# A nanobody against an archaeal zinc ribbon domain-containing protein

The target was a zinc ribbon domain-containing protein from Archaea.

Target sequence: MAKANKKIKYEVLNIMAAIELKQEMDLKHISEVIKGAEYKPESFEGLIYRPPWSYAVVVLRKDGKAICTNVKSMEEVEKVFGGFIEELKRAGVLKERKTCPSCGAILEEEDLVCLECGYVFPPPK

Starting nanobody (VHH): DVQLVESGGGLVQPGGSLRLSCAASGRTISTLDMGWFRQAPGKAREFVVAILSNGFTLDAVSLEGRFTISRDNAKNTVYLQINSLRPEDTAVYYCASMNLGRITNYDLESHADYWGQGTLVTVSS

In silico complex, binder last:
Amino acid sequence: MAKANKKIKYEVLNIMAAIELKQEMDLKHISEVIKGAEYKPESFEGLIYRPPWSYAVVVLRKDGKAICTNVKSMEEVEKVFGGFIEELKRAGVLKERKTCPSCGAILEEEDLVCLECGYVFPPPK
Amino acid sequence: DVQLVESGGGLVQPGGSLRLSCAASGRTISTLDMGWFRQAPGKAREFVVAILSNGFTLDAVSLEGRFTISRDNAKNTVYLQINSLRPEDTAVYYCASMNLGRITNYDLESHADYWGQGTLVTVSS
């Protein structure tokens, strides 16, 4: 492990990180089924989720892009996003999906062939 | 501190397009969250769109995707592209620097730190 210069002390004040869920999200429905989620569309198009075990805030857009903020370590970022994804899966509001690069059809992640155009995905690595 | 100067306002016809500029000085916008607000005569100032330093955007629900924020870090300038202009878009448009690293509620105006003086957009009826 490389050693940092001992003369420099610092404090991480905030980390912002982003993920993409790669599917459309029904923000209103999510707010009804996920504890800690709030959706007030009269202000802006974003769902605010606050995990009960952290001061973090997650903002989720309907296109599946999300950020988390008010986080002070990368370990916490991973736990916040991982926990959020787990809650979405448990509530049945998140499916793993992918887009056919040939025709743009929306497919399930495990599909090997696009049923719309016949494109064959390369095998997973 | 940051100084923000809006420009590009004027009289436009319905259905037209307009690009507003917000030139920043004193700080580089690449590390700032930036937003656009507007205030129609006799109405409260309302949120239009924001872009976070990482490129994540937030849009007001009622604007139907007609407003697009972008930035040019080399020119230290934020833009608002307004398409399909309607008479109800007549307003003074304000650029603001924001602190969205800790989104605490849906009142995005409360997250703004510094404001420009505004630029007037008038859409003929």
């Amino acid at each position: 492990m490389a050693k940092a210069n001992k003369k420099i002390k610092y404090e991480v004040l905030n980390i912002m990180a982003a993920i993409e869920l790669k599917q459309e999200m029904d923000l209103k429905h999510i707010s009804e089924v996920i504890k800690g989620a709030e959706y007030k569309p009269e202000s802006f198009e974003g769902l605010i989720y606050r995990p009960p075990w952290s001061y973090a805030v997650v903002v989720l857009r309907k296109d599946g892009k999300a950020i988390c903020t008010n986080v002070k370590s990368m370990e916490e970022v991973e736990k916040v996003f991982g926990g959020f994804i787990e809650e979405l899966k448990r509530a049945g509001v998140l499916k793993e999906r992918k887009t056919c690069p040939s025709c743009g059809a929306i497919l399930e992640e495990e599909d090997l062939v696009c049923l719309e155009c016949g494109y064959v995905f390369p095998p997973p690595k | 501190d940051v100084q923000l100067v809006e420009s590009g306002g004027g009289l436009v016809q319905p259905g037209g397009s307009l690009r507003l500029s917000c030139a920043a000085s004193g700080r580089t916008i690449s590390t700032l969250d930036m937003g656009w607000f507007r205030q129609a005569p006799g109405k409260a100032r309302e949120f239009v769109v924001a872009i976070l330093s990482n490129g994540f955007t937030l849009d007001a629900v009622s604007l139907e995707g007609r407003f697009t924020i972008s930035r040019d870090n080399a020119k230290n300038t934020v833009y608002l592209q307004i398409n399909s202009l309607r008479p109800e878009d007549t307003a003074v448009y304000y650029c603001a620097s924001m602190n969205l690293g800790r989104i605490t509620n849906y009142d995005l105006e409360s997250h703004a730190d510094y404001w420009g003086q505004g630029t007037l957009v008038t859409v003929s009826s």

The site spanned target strands bearing I48, V59, R61, I67 and T69, together with loop residues including N14, M16, R50, N70 and much of the stretch from E38 to G46. The binder met it through CDR2, CDR3 and the framework. Numbering runs sequentially along each chain and follows no antibody scheme. All structures and binding outcomes here are predictions, with no measured affinities behind them.

Each candidate was a single mutation of the incumbent, the best design at that point, and was compared with it.

## CDR2 and CDR3 across the target's strands and loops

The mutation F56->P, in CDR2, weakened predicted binding and was not kept. The phenylalanine had rested against target V59, R61, K65, A66 and I67. The proline candidate could not be placed reliably, so its contacts are unknown. Losing a broad ring over these strands may have been costly, and proline could also have distorted the loop.

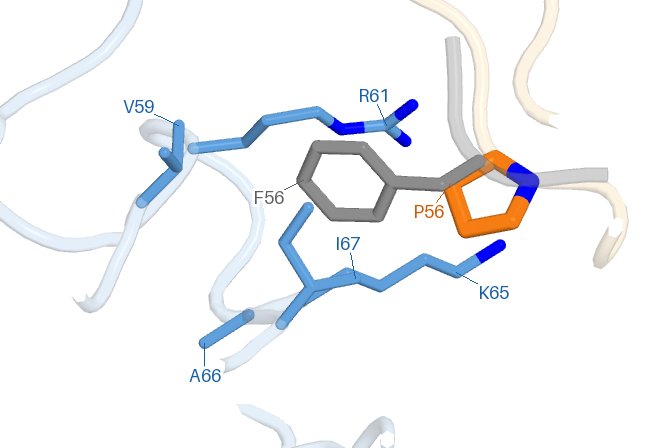
F56->P laid onto the earlier design's pose, with the old side chain gray, the new one orange, and target V59, R61, K65, A66 and I67 blue. Here and below, any dashes link polar atoms that lie close in one sampled model; the discussion ignores those that don't recur across predictions.

In CDR3, G101->Q made predicted binding far stronger, and this candidate became the incumbent. Glycine had offered only backbone hydrogen bonds, to target N14 and T69. Glutamine kept the bond to N14 and reached target M16, while binder R102 gained contact with N14. The gain may have come from covering more surface, or from a less flexible loop.

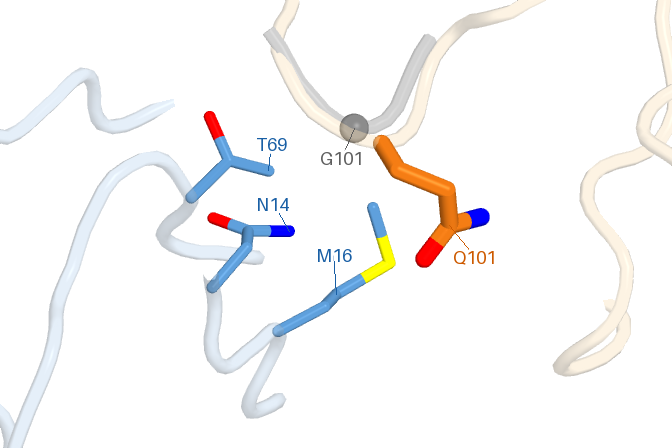
G101->Q with target N14, M16 and T69.

Predicted binding was weaker with D59->N in CDR2, so aspartate stayed. Both residues made the same main-chain hydrogen bond to the backbone of target E45. The mutation removed a negative charge with little change in shape, but the contacts did not explain the loss.

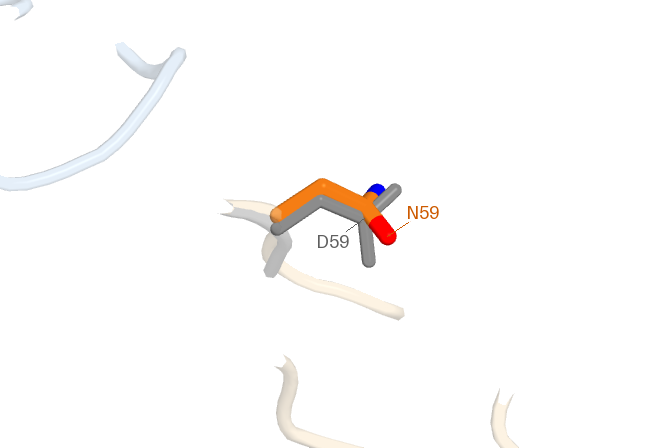
D59->N, with no target residue near enough to draw.

## CDR3 along the target's loops

T104->R gave weaker predicted binding and was dropped. The binder backbone here hydrogen-bonded to target R50 both before and after. A long, positive side chain close to another arginine may have brought repulsion without a compensating contact.

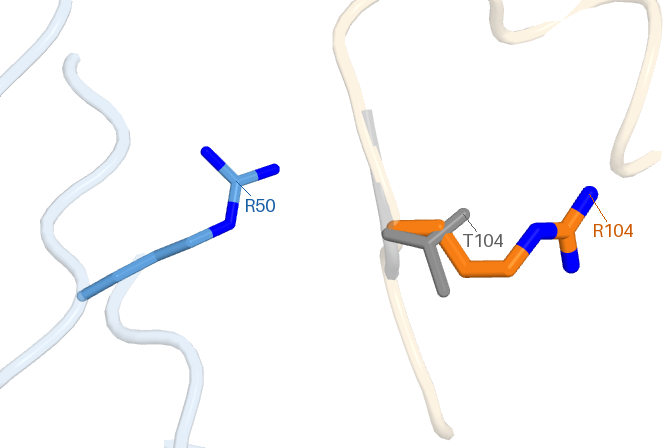
T104->R beside target R50.

One position along, N105->V made predicted binding far weaker, and the incumbent stood. Asparagine had only grazed target I48 and R50, and the valine candidate yielded no trustworthy arrangement of the complex. Such light contacts did not account for so large a loss. Possibly asparagine supported a CDR3 shape that the branched, nonpolar valine could not.

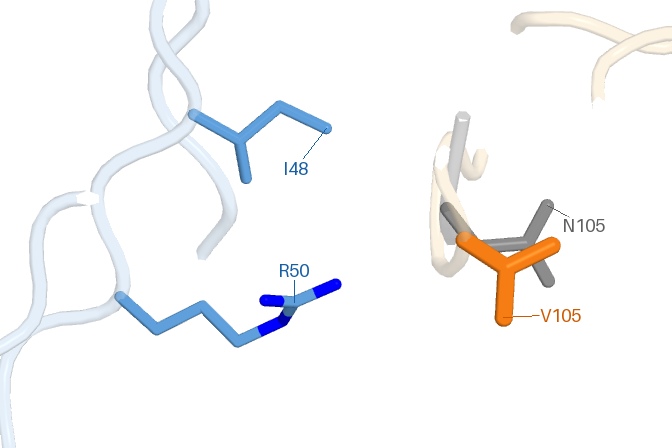
N105->V near target I48 and R50.

R102->S left predicted binding about the same and was not adopted. In the incumbent, arginine hydrogen-bonded to the backbone of target L13 and lay against N14, whereas serine only brushed N14, T69 and N70. Giving up those interactions cost little, which suggested that they had contributed little overall.

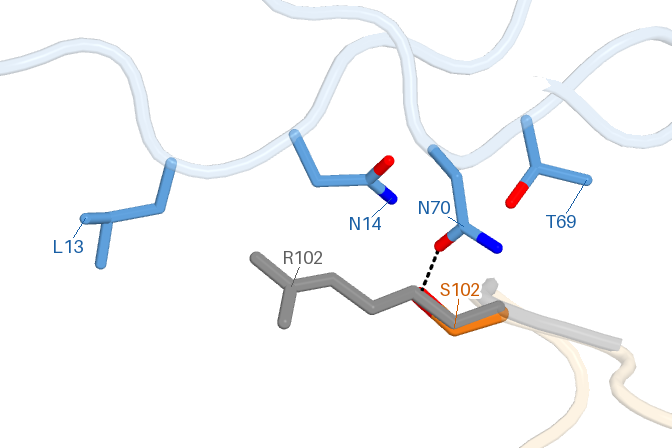
R102->S with target L13, N14, T69 and N70.

With Y106->F, predicted binding grew stronger, and the mutation was carried forward alongside Q101. Tyrosine had hydrogen-bonded to the backbone of target E38, K40, G46 and I48. Phenylalanine lost those bonds but stayed nestled among E38, Y39, K40, S43, F44 and I48. The ring therefore seemed to be the useful part. A buried hydroxyl must shed its water, and the bonds it made here may not have repaid that cost.

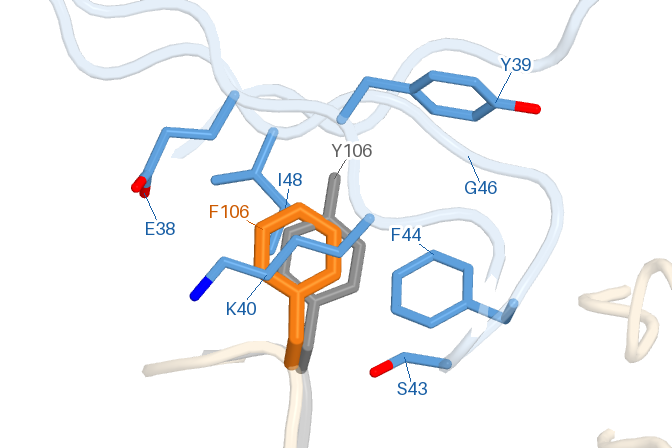
Y106->F among target E38, Y39, K40, S43, F44, G46 and I48.

## The strand face around target I67 and its flanking loops

The CDR2 mutation L52->Y strengthened predicted binding and joined Q101 and F106 in the incumbent. Leucine had touched target M16, while tyrosine spanned both M16 and I67, plausibly covering this nonpolar patch more fully.

Nearby contacts shifted too, and may have contributed. Binder N54 gained contact with M16 as Q101 lost it, Q101 now bonded to target N14 through its side chain instead of its backbone, and binder R102 moved from target N14 to N70.

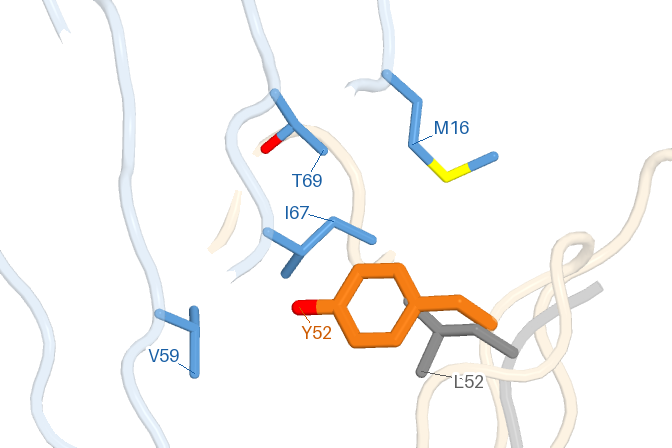
L52->Y with target M16, V59, I67 and T69.

Reversing a CDR3 charge with R102->D made no appreciable difference to predicted binding, and arginine remained. Aspartate both touched and hydrogen-bonded to target N70, just as arginine had. An asparagine amide can donate or accept a hydrogen bond, which may be why either partner fitted.

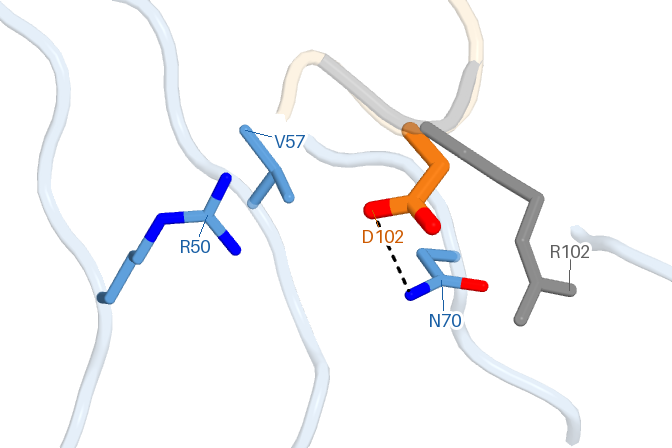
R102->D with target R50, V57 and N70.

Predicted binding became far weaker with F56->Q in CDR2, and the candidate was set aside. Glutamine still reached target R61, K65 and I67 but no longer A66. Elsewhere, binder L58 gained contact with target R61 and binder Q101 with target M16, while binder R102 stopped resting against target N70. Taken with the proline result, this suggested that the strands favored a large, flat, nonpolar group, which a flexible amide could not replace.

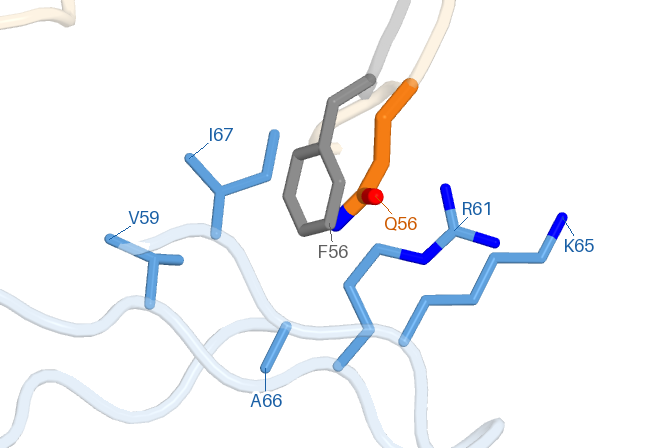
F56->Q over target V59, R61, K65, A66 and I67.

D59->E, also in CDR2, left predicted binding essentially unchanged and was not retained. The side chain grew longer and kept its charge, and the hydrogen bond between the binder's main chain and that of target E45 persisted. The extra reach found no new partner.

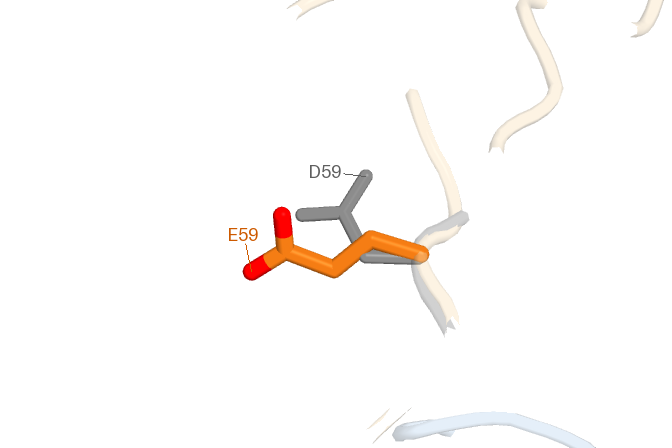
D59->E, with no target residue within drawing distance.

Returning to the starting residue with Q101->G weakened predicted binding, so glutamine stayed in CDR3. Glycine kept the backbone hydrogen bond to target T69 but lost the side-chain bond to N14 and the close fit against T69. Binder R102 also lost its packing against target N70. Glutamine had now been favored in two backgrounds with different contacts, consistent with a benefit from occupying this space or steadying the loop.

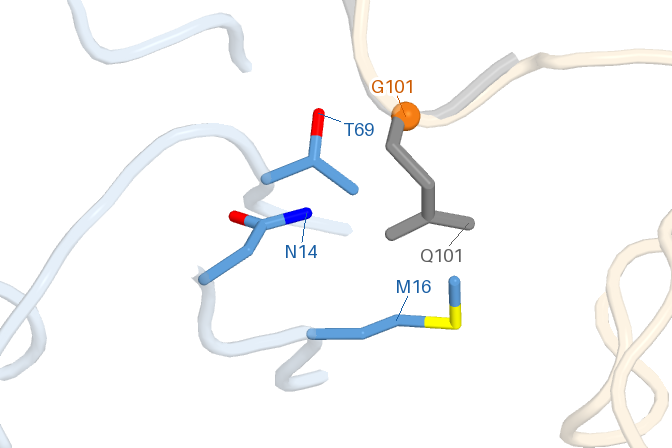
Q101->G with target N14, M16 and T69.

Next door, R102->Y produced about the same predicted binding, and the incumbent was unchanged. Tyrosine lay against target N70 without the hydrogen bond that arginine had made, so that bond appeared dispensable.

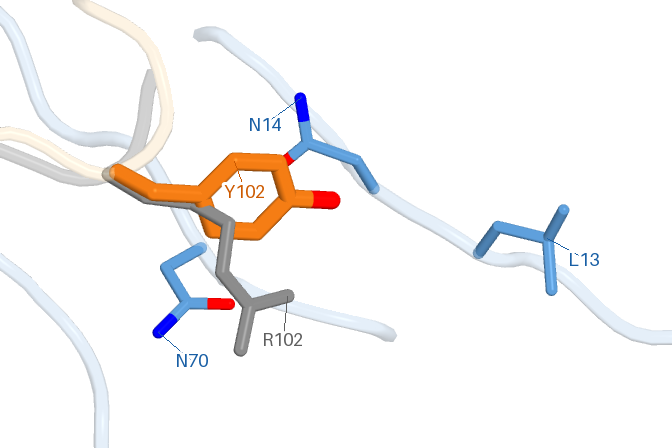
R102->Y near target L13, N14 and N70.

## Around target I48, M16, E45 and N70

Predicted binding held level with I103->M in CDR3, and isoleucine was kept. It had contacted target I48 and made a backbone hydrogen bond to R50. Methionine lacked that bond but touched F44 as well as I48. The changes may have offset each other, or either nonpolar side chain may simply have sufficed.

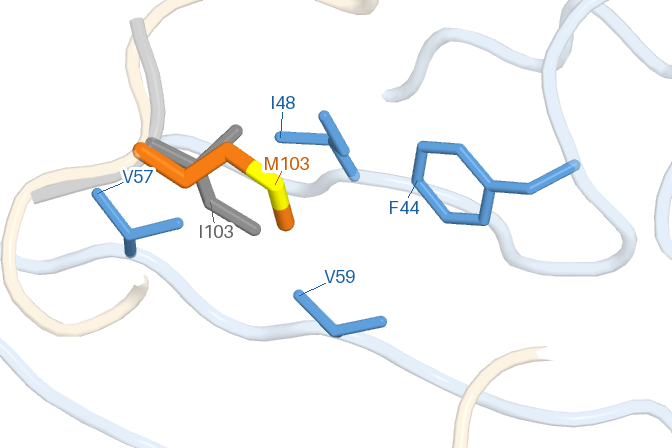
I103->M with target F44, I48, V57 and V59.

N54->R, in CDR2, led to weaker predicted binding and went no further. Both side chains leaned on target M16, and binder F56 even gained contact with target V59, so the contacts offered no clear cause. A bulky, charged group may have been poorly suited to these nonpolar surroundings.

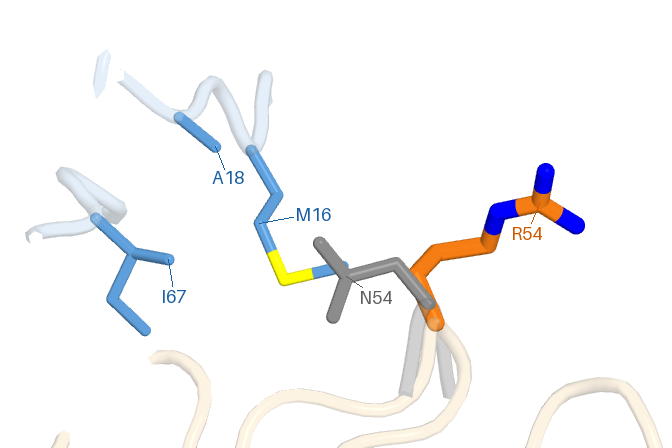
N54->R near target M16, A18 and I67.

In the same loop, D59->Y left predicted binding much as it was and did not displace the incumbent. The backbone link to target E45 survived, and binder L58 picked up contacts with target V59 and R61 to no evident benefit. Since uncharged tyrosine was tolerated, loss of charge alone could not explain the earlier asparagine result.

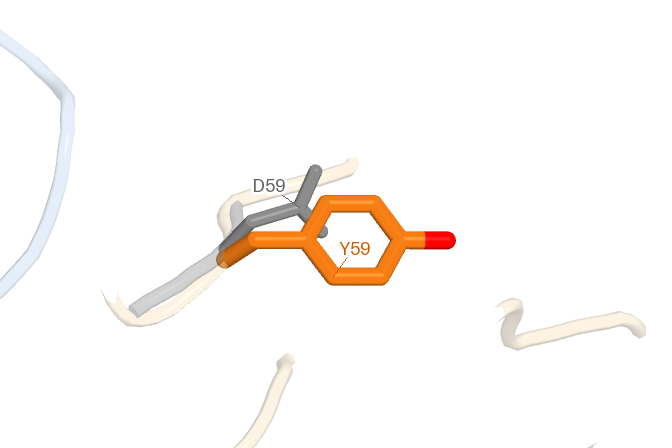
D59->Y, with no target residue close enough to show.

The CDR3 candidate R102->L matched the incumbent closely in predicted binding and was not taken up. Leucine only skimmed target N70, where arginine had made close contact and a hydrogen bond. As with serine, loosening this contact seemed to matter little.

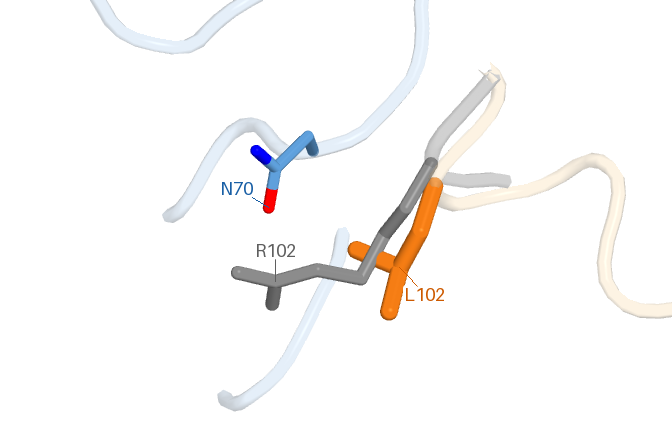
R102->L beside target N70.

With D59->M in CDR2, predicted binding was neither clearly stronger nor weaker, and aspartate remained. Methionine preserved the main-chain hydrogen bond to target E45. That bond needs no particular side chain, which probably explains the tolerance for glutamate, tyrosine and methionine, though asparagine remained an unexplained exception.

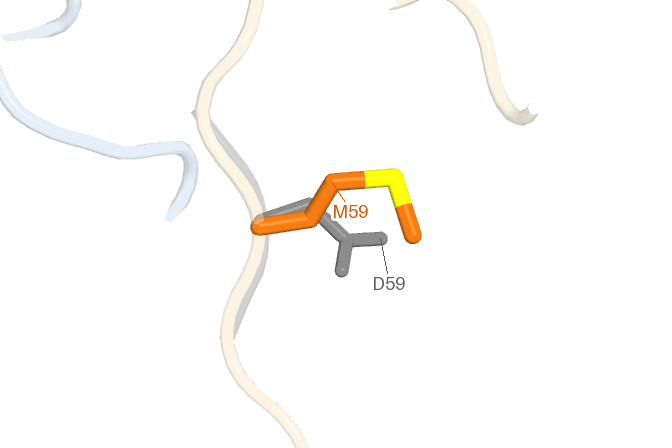
D59->M, with no target residue near enough to appear.

## The whole interface

The best design carried L52->Y, G101->Q and Y106->F. Its predicted binding was far stronger than that of the starting nanobody, and its interface was modelled with confidence.

Final sequence: DVQLVESGGGLVQPGGSLRLSCAASGRTISTLDMGWFRQAPGKAREFVVAIYSNGFTLDAVSLEGRFTISRDNAKNTVYLQINSLRPEDTAVYYCASMNLQRITNFDLESHADYWGQGTLVTVSS

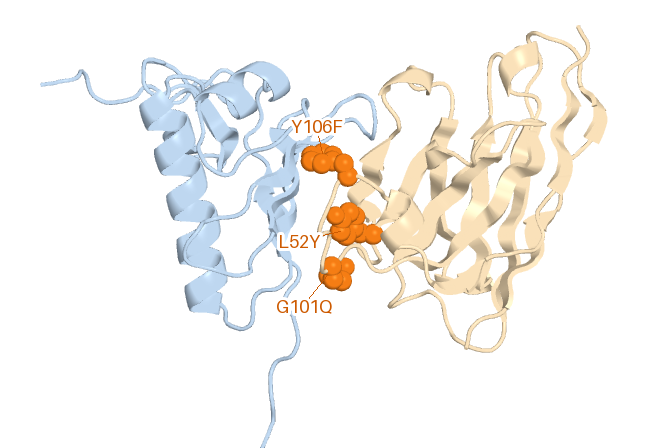
The final complex, with the target pale blue, the binder pale orange and the side chains that differ from the start as orange spheres.

The predictions favored aromatic rings on two parts of the target. On the strand face, binder F56 covered target R61 and K65 to I67, while binder Y52 bridged target M16 and I67. Against the target loop around F44, binder position 106 did better with a ring lacking the hydroxyl. Beside target N14 and T69, glutamine was preferred to glycine at binder position 101.

Binder F47, L58, V61 and L108 also gathered around target F44, and binder T57 hydrogen-bonded to target R61, but none of these was varied. Binder position 102 accepted small, acidic, aromatic and aliphatic replacements, 103 took either nonpolar residue tried, and 59 tolerated several side chains while bonding through its backbone.

In the binder, the predictions argued against proline or glutamine at 56, arginine at 54 or 104, and asparagine at 59. They also favored keeping N105, where valine was very costly even though the asparagine had scarcely met the target.